Shaping a Helical Minibinder Against Single-Stranded DNA-Binding Protein

An exposed tryptophan marks one end of the site considered here, a surface of strands and loops on single-stranded DNA-binding protein. Its partner is a three-helix minibinder of 78 residues. All structures and binding effects described below are inferred by computation, not observed.

Target sequence: MSNFRNHVQLIGNVGEDPKITLLDGDRKVANFPMATNEYYTNAKGEKVQNTDWHQVVAWGKTADILEKYTAKGSEIGVRGKIKTRTYTTEDGNQRYVTEVVADEVLLMGSKPITDTAKASNEKPSSSKRTSAQKDA

Starting binder sequence: GLRPLEARMRRILRRAPPEMRPELRRIFAKLLRDGREELRKGARDPSPAARNFARFFVNQILDMVEDELARRARRAAQ

Predicted complex (target, then binder):
Amino acid sequence: MSNFRNHVQLIGNVGEDPKITLLDGDRKVANFPMATNEYYTNAKGEKVQNTDWHQVVAWGKTADILEKYTAKGSEIGVRGKIKTRTYTTEDGNQRYVTEVVADEVLLMGSKPITDTAKASNEKPSSSKRTSAQKDA
Amino acid sequence: GLRPLEARMRRILRRAPPEMRPELRRIFAKLLRDGREELRKGARDPSPAARNFARFFVNQILDMVEDELARRARRAAQ
């Protein structure tokens, strides 16, 4: 839905495998962080990369697409709107959370491999060549 | 990490209709598992964005649950 009053378009990378929650009834929700990069030259002439992180939420069909076709590292575009939520903690404090509500997803990279999707998106933290190159 | 959110979950359960509580407990257990996993990942890469993700998605789902409970309470009152 094109709404000039509130419209966001981002192209970047999925930062963690989307978290999928099935709520009562048939409501599916996907949550994931998304990184966007910009590049500039600093005062010393060096190229610098700046990364911003966005909290993304999607519902229904859009959540299905994200679940089926994206994983950590996937390059995607999202289009939608921003929404600010507030909640009150037990000690009476207010907290603000800003999220991107994605209405559309553009798939720009490789699809996750169904059987080994976790392997291709397993984190560099272990940096093992997936000791299960053939799956144990 | 997630202790304030666990307190929020207990409050939701106390106010929820008894018939909804088993499903809510299952949802909350999953939220805590996923949230703790994301906190562990954030510890390896300690950016504030990684830490905030766990709290973000747990809070977002809890907001949706509370909205659903409020909507059901209004229908029952009619």
């Amino acid at each position: 839905m094109s709404n000039f009053r509130n419209h966001v378009q981002l192209i970047g990378n999925v930062g963690e495998d989307p978290k999928i929650t099935l709520l009562d009834g048939d409501r599916k929700v996907a949550n994931f962080p998304m990184a966007t990069n910009e590049y500039y030259t600093n005062a010393k002439g060096e190229k610098v990369q700046n990364t911003d992180w966005h909290q993304v939420v999607a519902w229904g069909k859009t959540a299905d697409i994200l679940e089926k076709y994206t994983a950590k590292g996937s390059e995607i575009g999202v289009r939608g709107k921003i929404k600010t939520r507030t909640y009150t903690t037990e000690d009476g404090n207010q907290r603000y959370v800003t999220e991107v509500v994605a209405d559309e997803v553009l798939l720009m990279g490789s699809k996750p491999i169904t059987d080994t999707a976790k392997a291709s998106n397993e984190k560099p933290s272990s940096s093992k060549r997936t000791s299960a190159q053939k799956d144990a | 990490g997630l202790r304030p959110l666990e307190a929020r979950m207990r409050r939701i359960l106390r106010r929820a209709p008894p018939e909804m509580r088993p499903e809510l407990r299952r949802i909350f257990a999953k939220l805590l598992r996923d949230g703790r996993e994301e906190l562990r990942k954030g510890a390896r890469d300690p950016s504030p964005a990684a830490r905030n993700f766990a709290r973000f998605f747990v809070n977002q789902i809890l907001d949706m649950v509370e909205d659903e409970l409020a909507r059901r309470a209004r229908r029952a009152a009619q």

The binder's third helix lies across the target's strands, running from Ala49, beside target Trp53, past Met64, beside target Trp59, to Arg72, which pairs with target Asp24. The second helix meets the target around Glu16, Lys19 and Ile20. Each candidate makes one replacement in the incumbent, the best design so far, and is compared with it.

With I27K in place, the target is predicted to be engaged far worse than by the starting design. Binder Ile27, in the second helix, only grazes target Leu22, yet the lysine variant yields no reliable model of the complex. So small a contact hardly explains the loss. A charge here may disturb the packing of the binder's own helices.

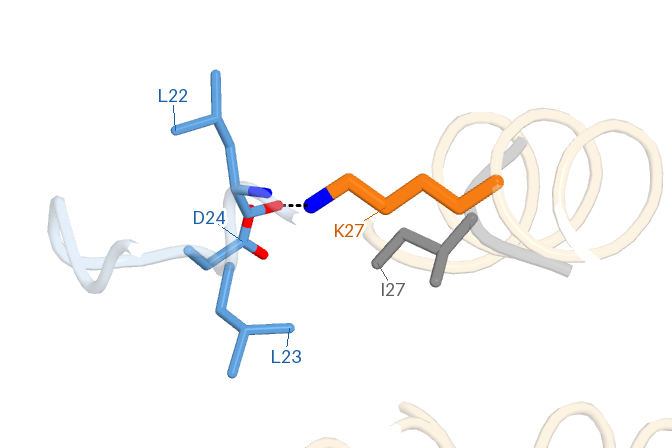
I27K near target Leu22, Leu23 and Asp24, with the old side chain gray, the new one orange and target residues blue. Only one of the repeated predictions is pictured each time, with dashes for its possible hydrogen bonds; the description keeps to bonds found in a majority of the models.

The A50M variant is predicted to bind more tightly than the incumbent. Binder Ala50, early in the third helix, has no lasting contact with the target, whereas methionine reaches target Glu16, Pro33 and Trp53. Its long, flexible, nonpolar side chain suits the proline and indole rings, and covering them plausibly supplies the gain. A50M is carried forward.

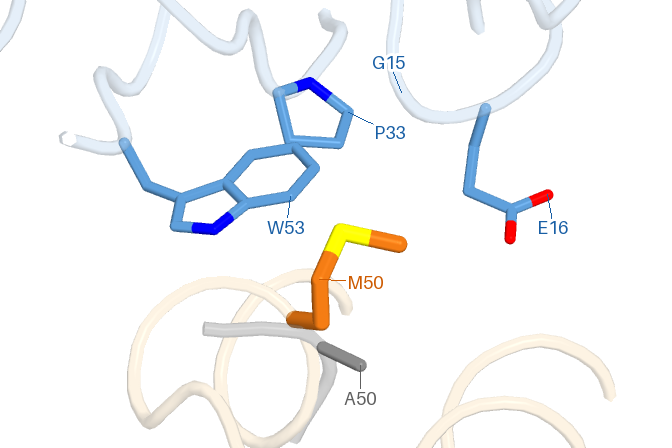
A50M beside target Glu16, Pro33 and Trp53.

The expected effect of L2F is weaker binding. Position 2 lies in the loop at the binder's amino terminus, where neither leucine nor phenylalanine keeps hold of the target. The contacts do not explain this result, and Leu2 stays.

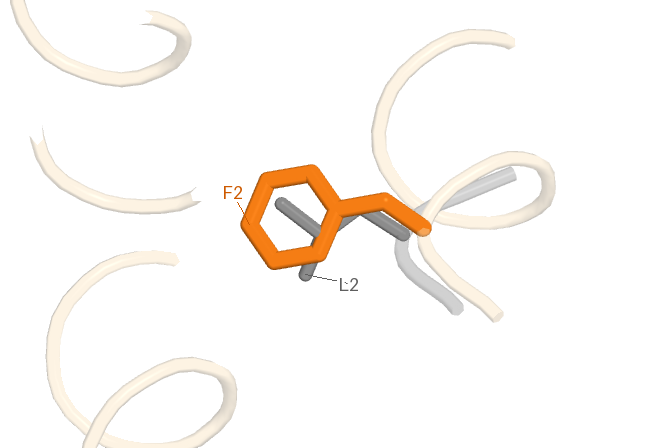
L2F, with no target residue close enough to be drawn.

F57D is computed to give a far worse binder. Phe57, in the binder's third helix, rests against target Lys19 and Asn31; with aspartate, the binder cannot be placed with confidence. A carboxylate near a lysine might seem attractive, but lysine also offers a hydrocarbon stem for a ring to lie on. Aspartate probably loses that packing and is costly to strip of water.

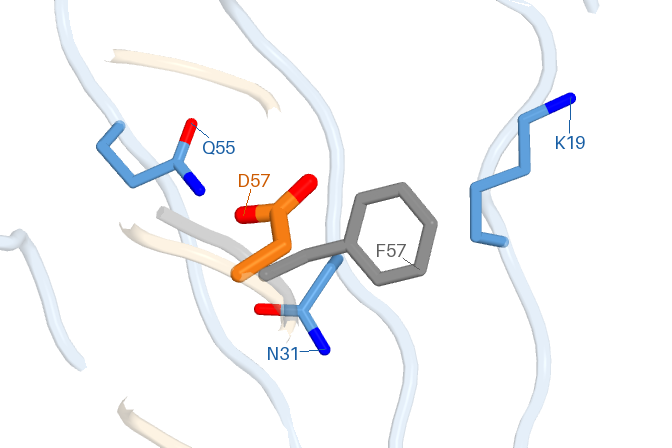
F57D laid onto the earlier design's pose, near target Lys19, Asn31 and Gln55.

Under D63E, the interface is predicted to become neither stronger nor weaker. Either acid at this third-helix position forms a salt bridge with target Arg85, whose flexible side chain presumably accommodates the extra methylene. Binder Phe53 also picks up contact with target Glu16, to no evident advantage. The incumbent keeps Asp63.

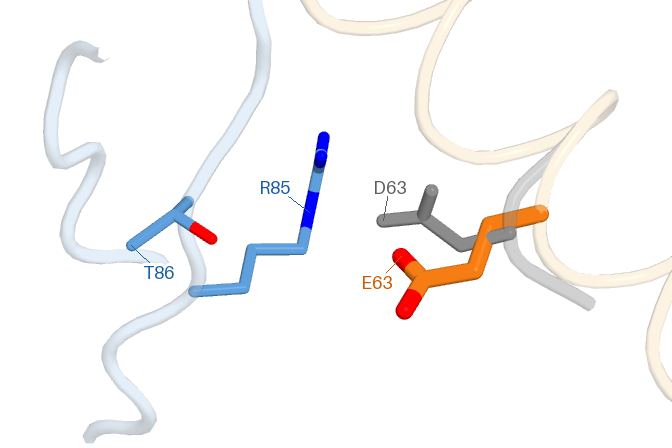
D63E beside target Arg85 and Thr86.

With F53H in place, modelled engagement of the target is far worse. Binder Phe53, in the third helix, nestles among target Lys19, Asn31, Phe32 and Pro33. Histidine keeps most of these neighbours and adds a hydrogen bond to target Gln55, but it leaves Lys19, and binder Arg72 loses its salt bridge to target Asp24. The new bond apparently cannot compensate for a smaller, more polar ring.

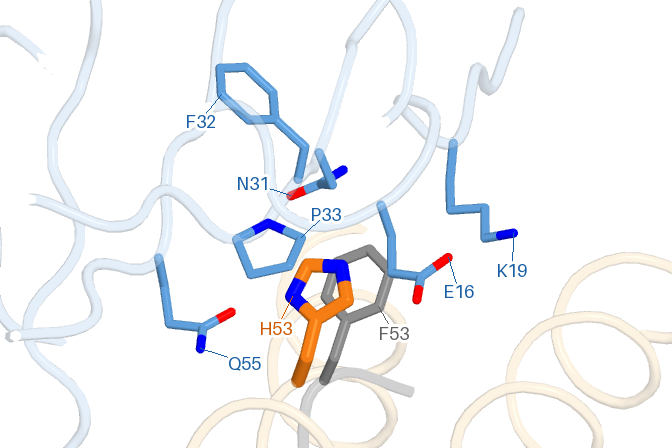
F53H among target Lys19, Asn31, Phe32, Pro33 and Gln55.

The F53L variant is predicted to bind far less tightly than the incumbent. Where phenylalanine fits against the target from Asn31 to Pro33, leucine gives no dependable bound arrangement. Histidine offers a flat ring and leucine offers hydrophobicity, so the two results together suggest that this position needs both.

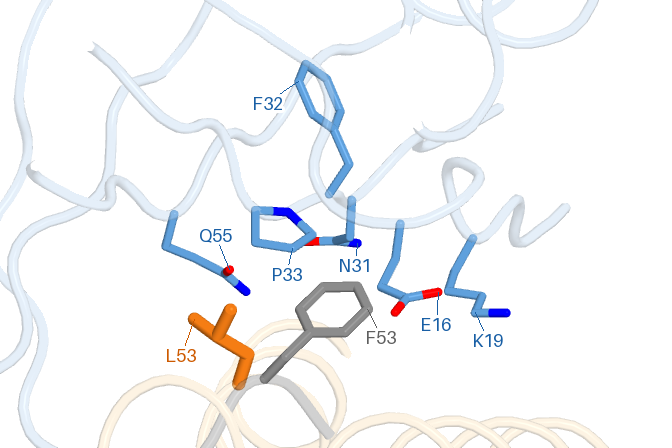
F53L laid onto the earlier design's pose, near target Asn31, Phe32 and Pro33.

The computed effect of Q60K is much weaker binding. Binder Gln60, midway along the third helix, hydrogen-bonds to target Asn31 and lies against target Val57 and Arg85. With lysine, no convincing complex emerges. An amide can both donate and accept hydrogen bonds, whereas lysine only donates and would bring a positive charge close to Arg85, a likely mismatch.

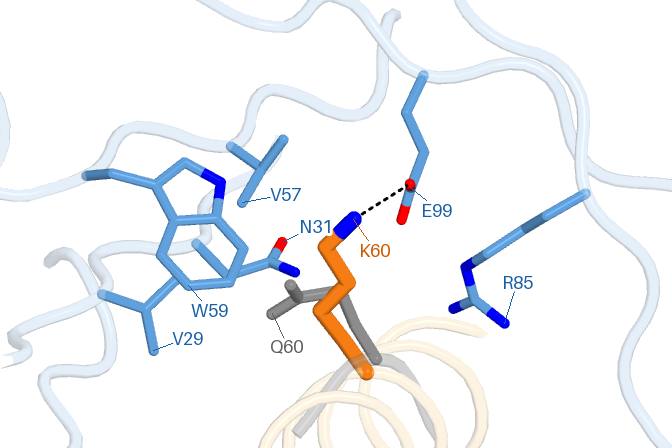
Q60K with target Asn31, Val57, Arg85 and Glu99.

I61A is predicted to give a far better binder. Ile61, in the binder's third helix, touches target Thr21 and Val29, while alanine retains only Thr21. Its neighbours adjust: binder Gln60 moves its hydrogen bond from target Asn31 to Glu99 while resting against Asn31, and binder Phe53 gains target Glu16. Binder Met64 leaves target Leu23, and binder Arg71 is no longer close to the like charge of target Arg27. The smaller side chain may let the whole helix settle more comfortably. I61A joins A50M in the incumbent.

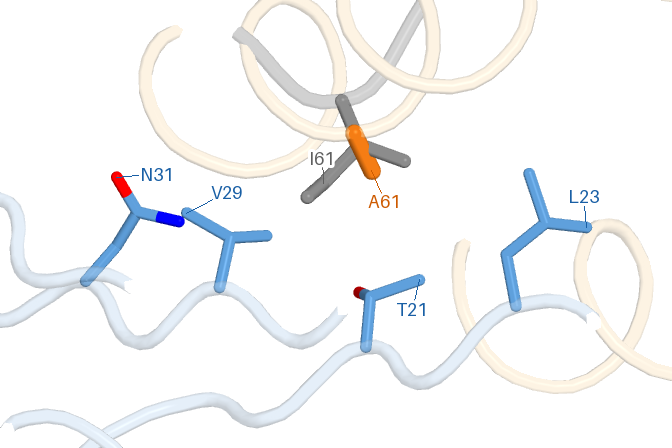
I61A near target Thr21, Leu23, Val29 and Asn31.

Under P4S, the interface is expected to stay about as strong. Binder Pro4, in the first helix, leans on target Glu90. Serine keeps that contact and hydrogen-bonds to it through both backbone and side chain, while binder Phe56 reaches target Val56 and binder Gln60 bonds to target Arg85. Hydrogen bonds to a loop residue such as Glu90 may merely replace bonds to water. Pro4 is retained.

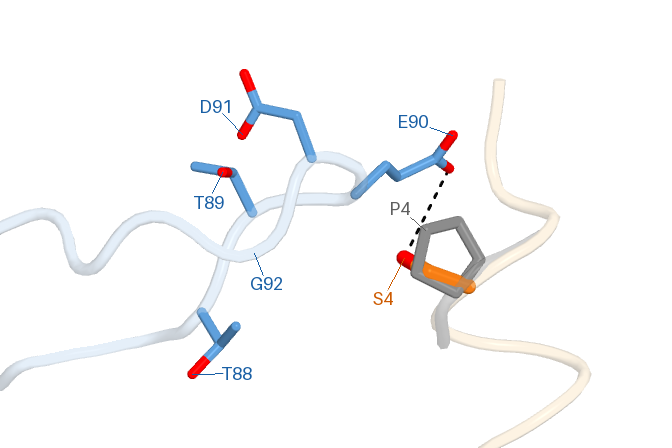
P4S beside target Thr88, Glu90 and Gly92.

With Q60W in place, the target is predicted to be engaged far worse. In the incumbent, Gln60 fits against target Asn31 and Val57 and hydrogen-bonds to target Glu99. The tryptophan variant finds no trustworthy docking position, probably because a rigid indole is too bulky for the space a slender amide occupies.

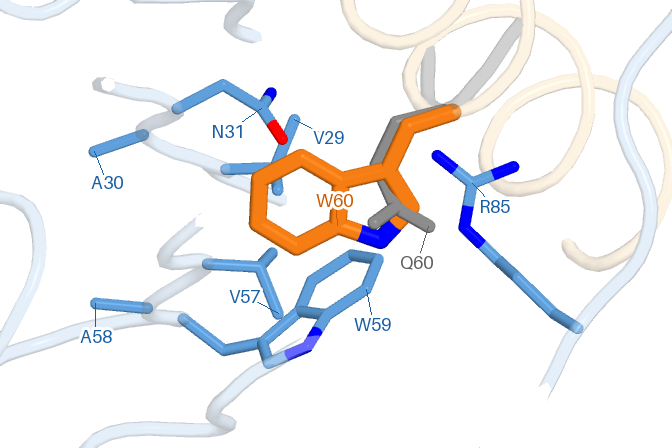
Q60W laid onto the earlier design's pose, near target Asn31, Val57, Trp59 and Arg85.

The L24K variant is modelled as binding far less tightly. Binder Leu24, in the second helix, merely brushes target Leu23, and lysine has no persistent target contact. Changes appear on the third helix instead: binder Ala61 and Met64 lose target Thr21, Met64 meets target Leu23, and binder Gln60 trades target Asn31 for Trp59. Leu24 may therefore support the fold that positions this helix.

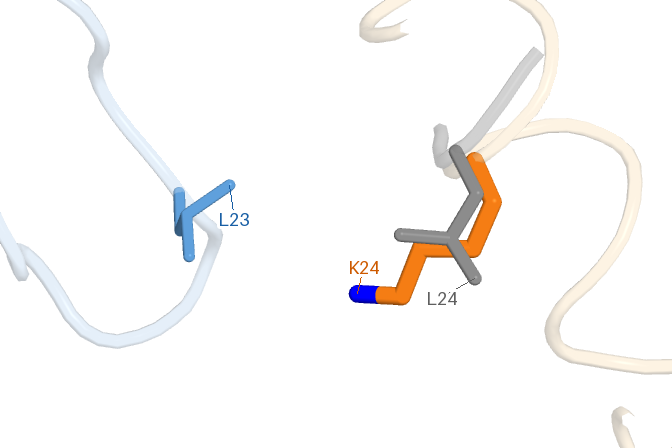
L24K near target Leu23.

The predicted effect of Q60K, now made alongside Ala61, is again much weaker binding. Glutamine's contacts with target Asn31, Val57 and Glu99 vanish, and lysine establishes no stable ones of its own. Binder Lys30 also loses its hydrogen bond to the backbone of target Ile20, and binder Glu68 no longer lies against target Arg27. Making room next door evidently does not help lysine fit.

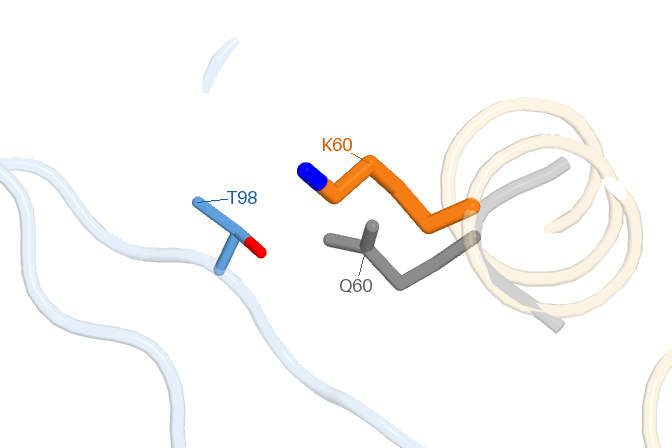
Q60K with the old binder laid onto the new pose, showing target Thr98.

M50T is computed to be a roughly neutral change. Binder Met50 covers target Glu16, Pro33 and Trp53, whereas threonine only skims Glu16. Given the earlier gain from methionine, the contacts leave this tolerance unexplained. Perhaps the interface depends less on position 50 once Ala61 is present. The incumbent keeps Met50.

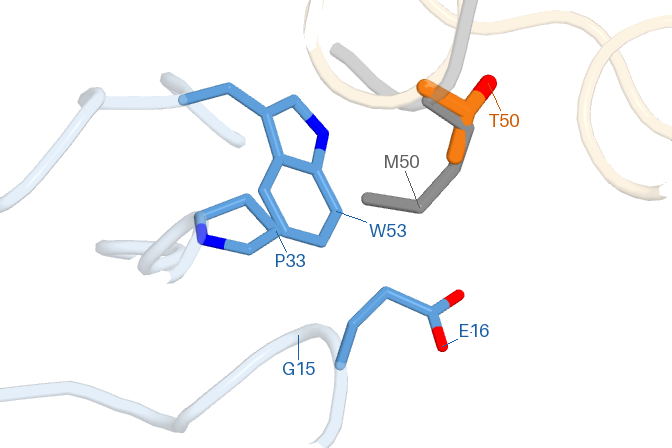
M50T beside target Glu16, Pro33 and Trp53.

Under E38A, the modelled interface becomes neither stronger nor weaker. Binder Glu38, in the second helix, forms a salt bridge with target Lys19 but also sits against the negatively charged target Glu16. Alanine reaches neither. An attraction and a repulsion disappear together and may roughly cancel, and Glu38 remains.

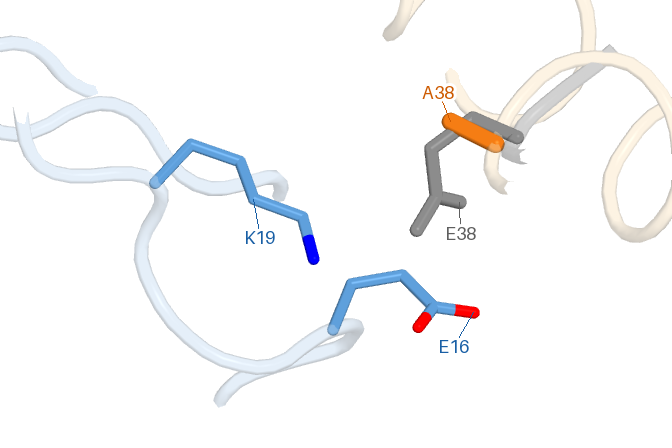
E38A near target Glu16 and Lys19.

With F56I in place, the target is predicted to be engaged about as well as by the incumbent. Binder Phe56, in the third helix, contacts target Gln55, Val97 and Glu99. Isoleucine preserves the packing with Gln55 and Val97, although both it and binder Gln60 go without their former interactions with Glu99. Nonpolar bulk seems sufficient here, in contrast to position 53. With nothing gained, Phe56 stays.

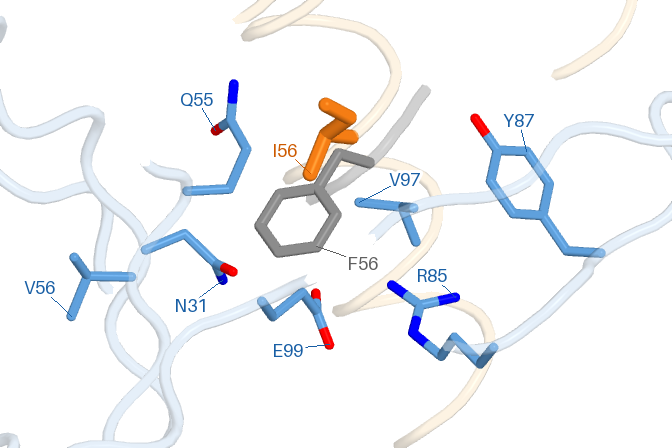
F56I among target Gln55, Val97 and Glu99.

The G1Y variant is expected to bind less tightly. Gly1, at the tip of the binder's terminal loop, has no sustained target contact, and tyrosine makes only a glancing one with target Glu90. Elsewhere, binder Glu68 loses its packing against target Arg27. The large ring finds little to cover, though why it should do harm is unclear.

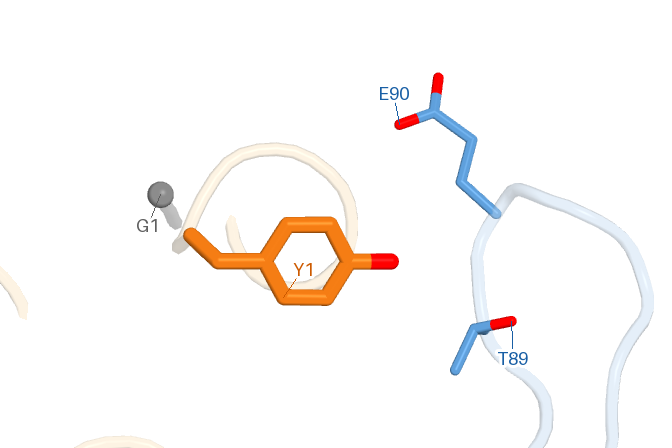
G1Y near target Thr89 and Glu90.

The predicted effect of A49V is stronger binding. Binder Ala49, near the start of the third helix, already touches target Trp53, and valine extends the contact to target Gln55. Further along, binder Asn52 meets target Tyr87 and binder Asn59 hydrogen-bonds to target Thr88, while binder Pro4 shifts from target Glu90 to Thr88. Binder Met50 gives up target Glu16, and binder Gln60 its bond to target Glu99. A little more nonpolar bulk plausibly fills space beside the indole and adjusts the seating of the helix. A49V is carried forward.

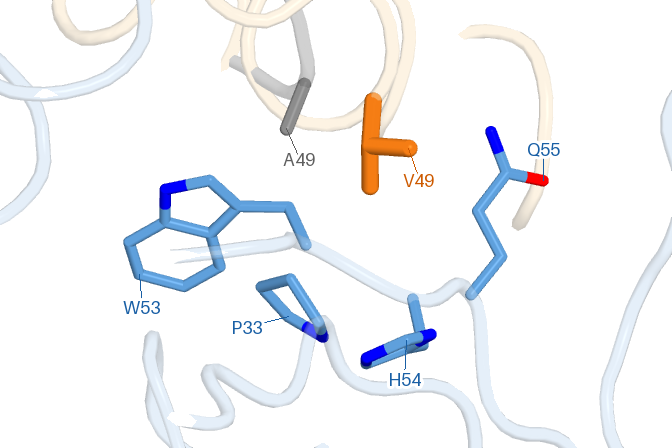
A49V beside target Pro33, Trp53 and Gln55.

The best design overall is A49V+A50M+I61A. It is predicted to bind far better than the starting design, and its interface is modelled with confidence.

Final binder sequence: GLRPLEARMRRILRRAPPEMRPELRRIFAKLLRDGREELRKGARDPSPVMRNFARFFVNQALDMVEDELARRARRAAQ

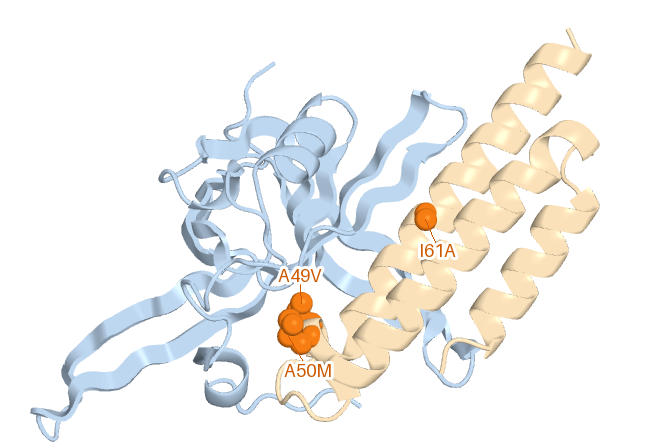
The whole final complex, with the target pale blue, the binder pale orange and the side chains of A49V+A50M+I61A as orange spheres.

The predictions favor a binder whose third helix fits closely along the target's strands. They call for phenylalanine at binder positions 53 and 57, against the target surface around Lys19 and Asn31, and for a neutral, slender glutamine at 60, near target Val57 and Arg85. That glutamine changes hydrogen-bond partners among the favored designs, so its size and versatility seem to matter more than any one bond.

Around this centre, the favored size depends on the position: a small alanine at 61, facing target Thr21, but valine at 49 and methionine at 50, beside target Trp53. There is latitude for threonine at 50 when Ala61 is present, for isoleucine at 56, for alanine at 38, and for either acid at 63 opposite target Arg85.

The predictions disfavor histidine or leucine at binder position 53, aspartate at 57, and positive charge or great bulk at 60. They also argue against aromatic residues at the first two positions and against lysine in place of the binder's Leu24 or Ile27, nonpolar residues that appear to matter far more than their light contact with the target would suggest.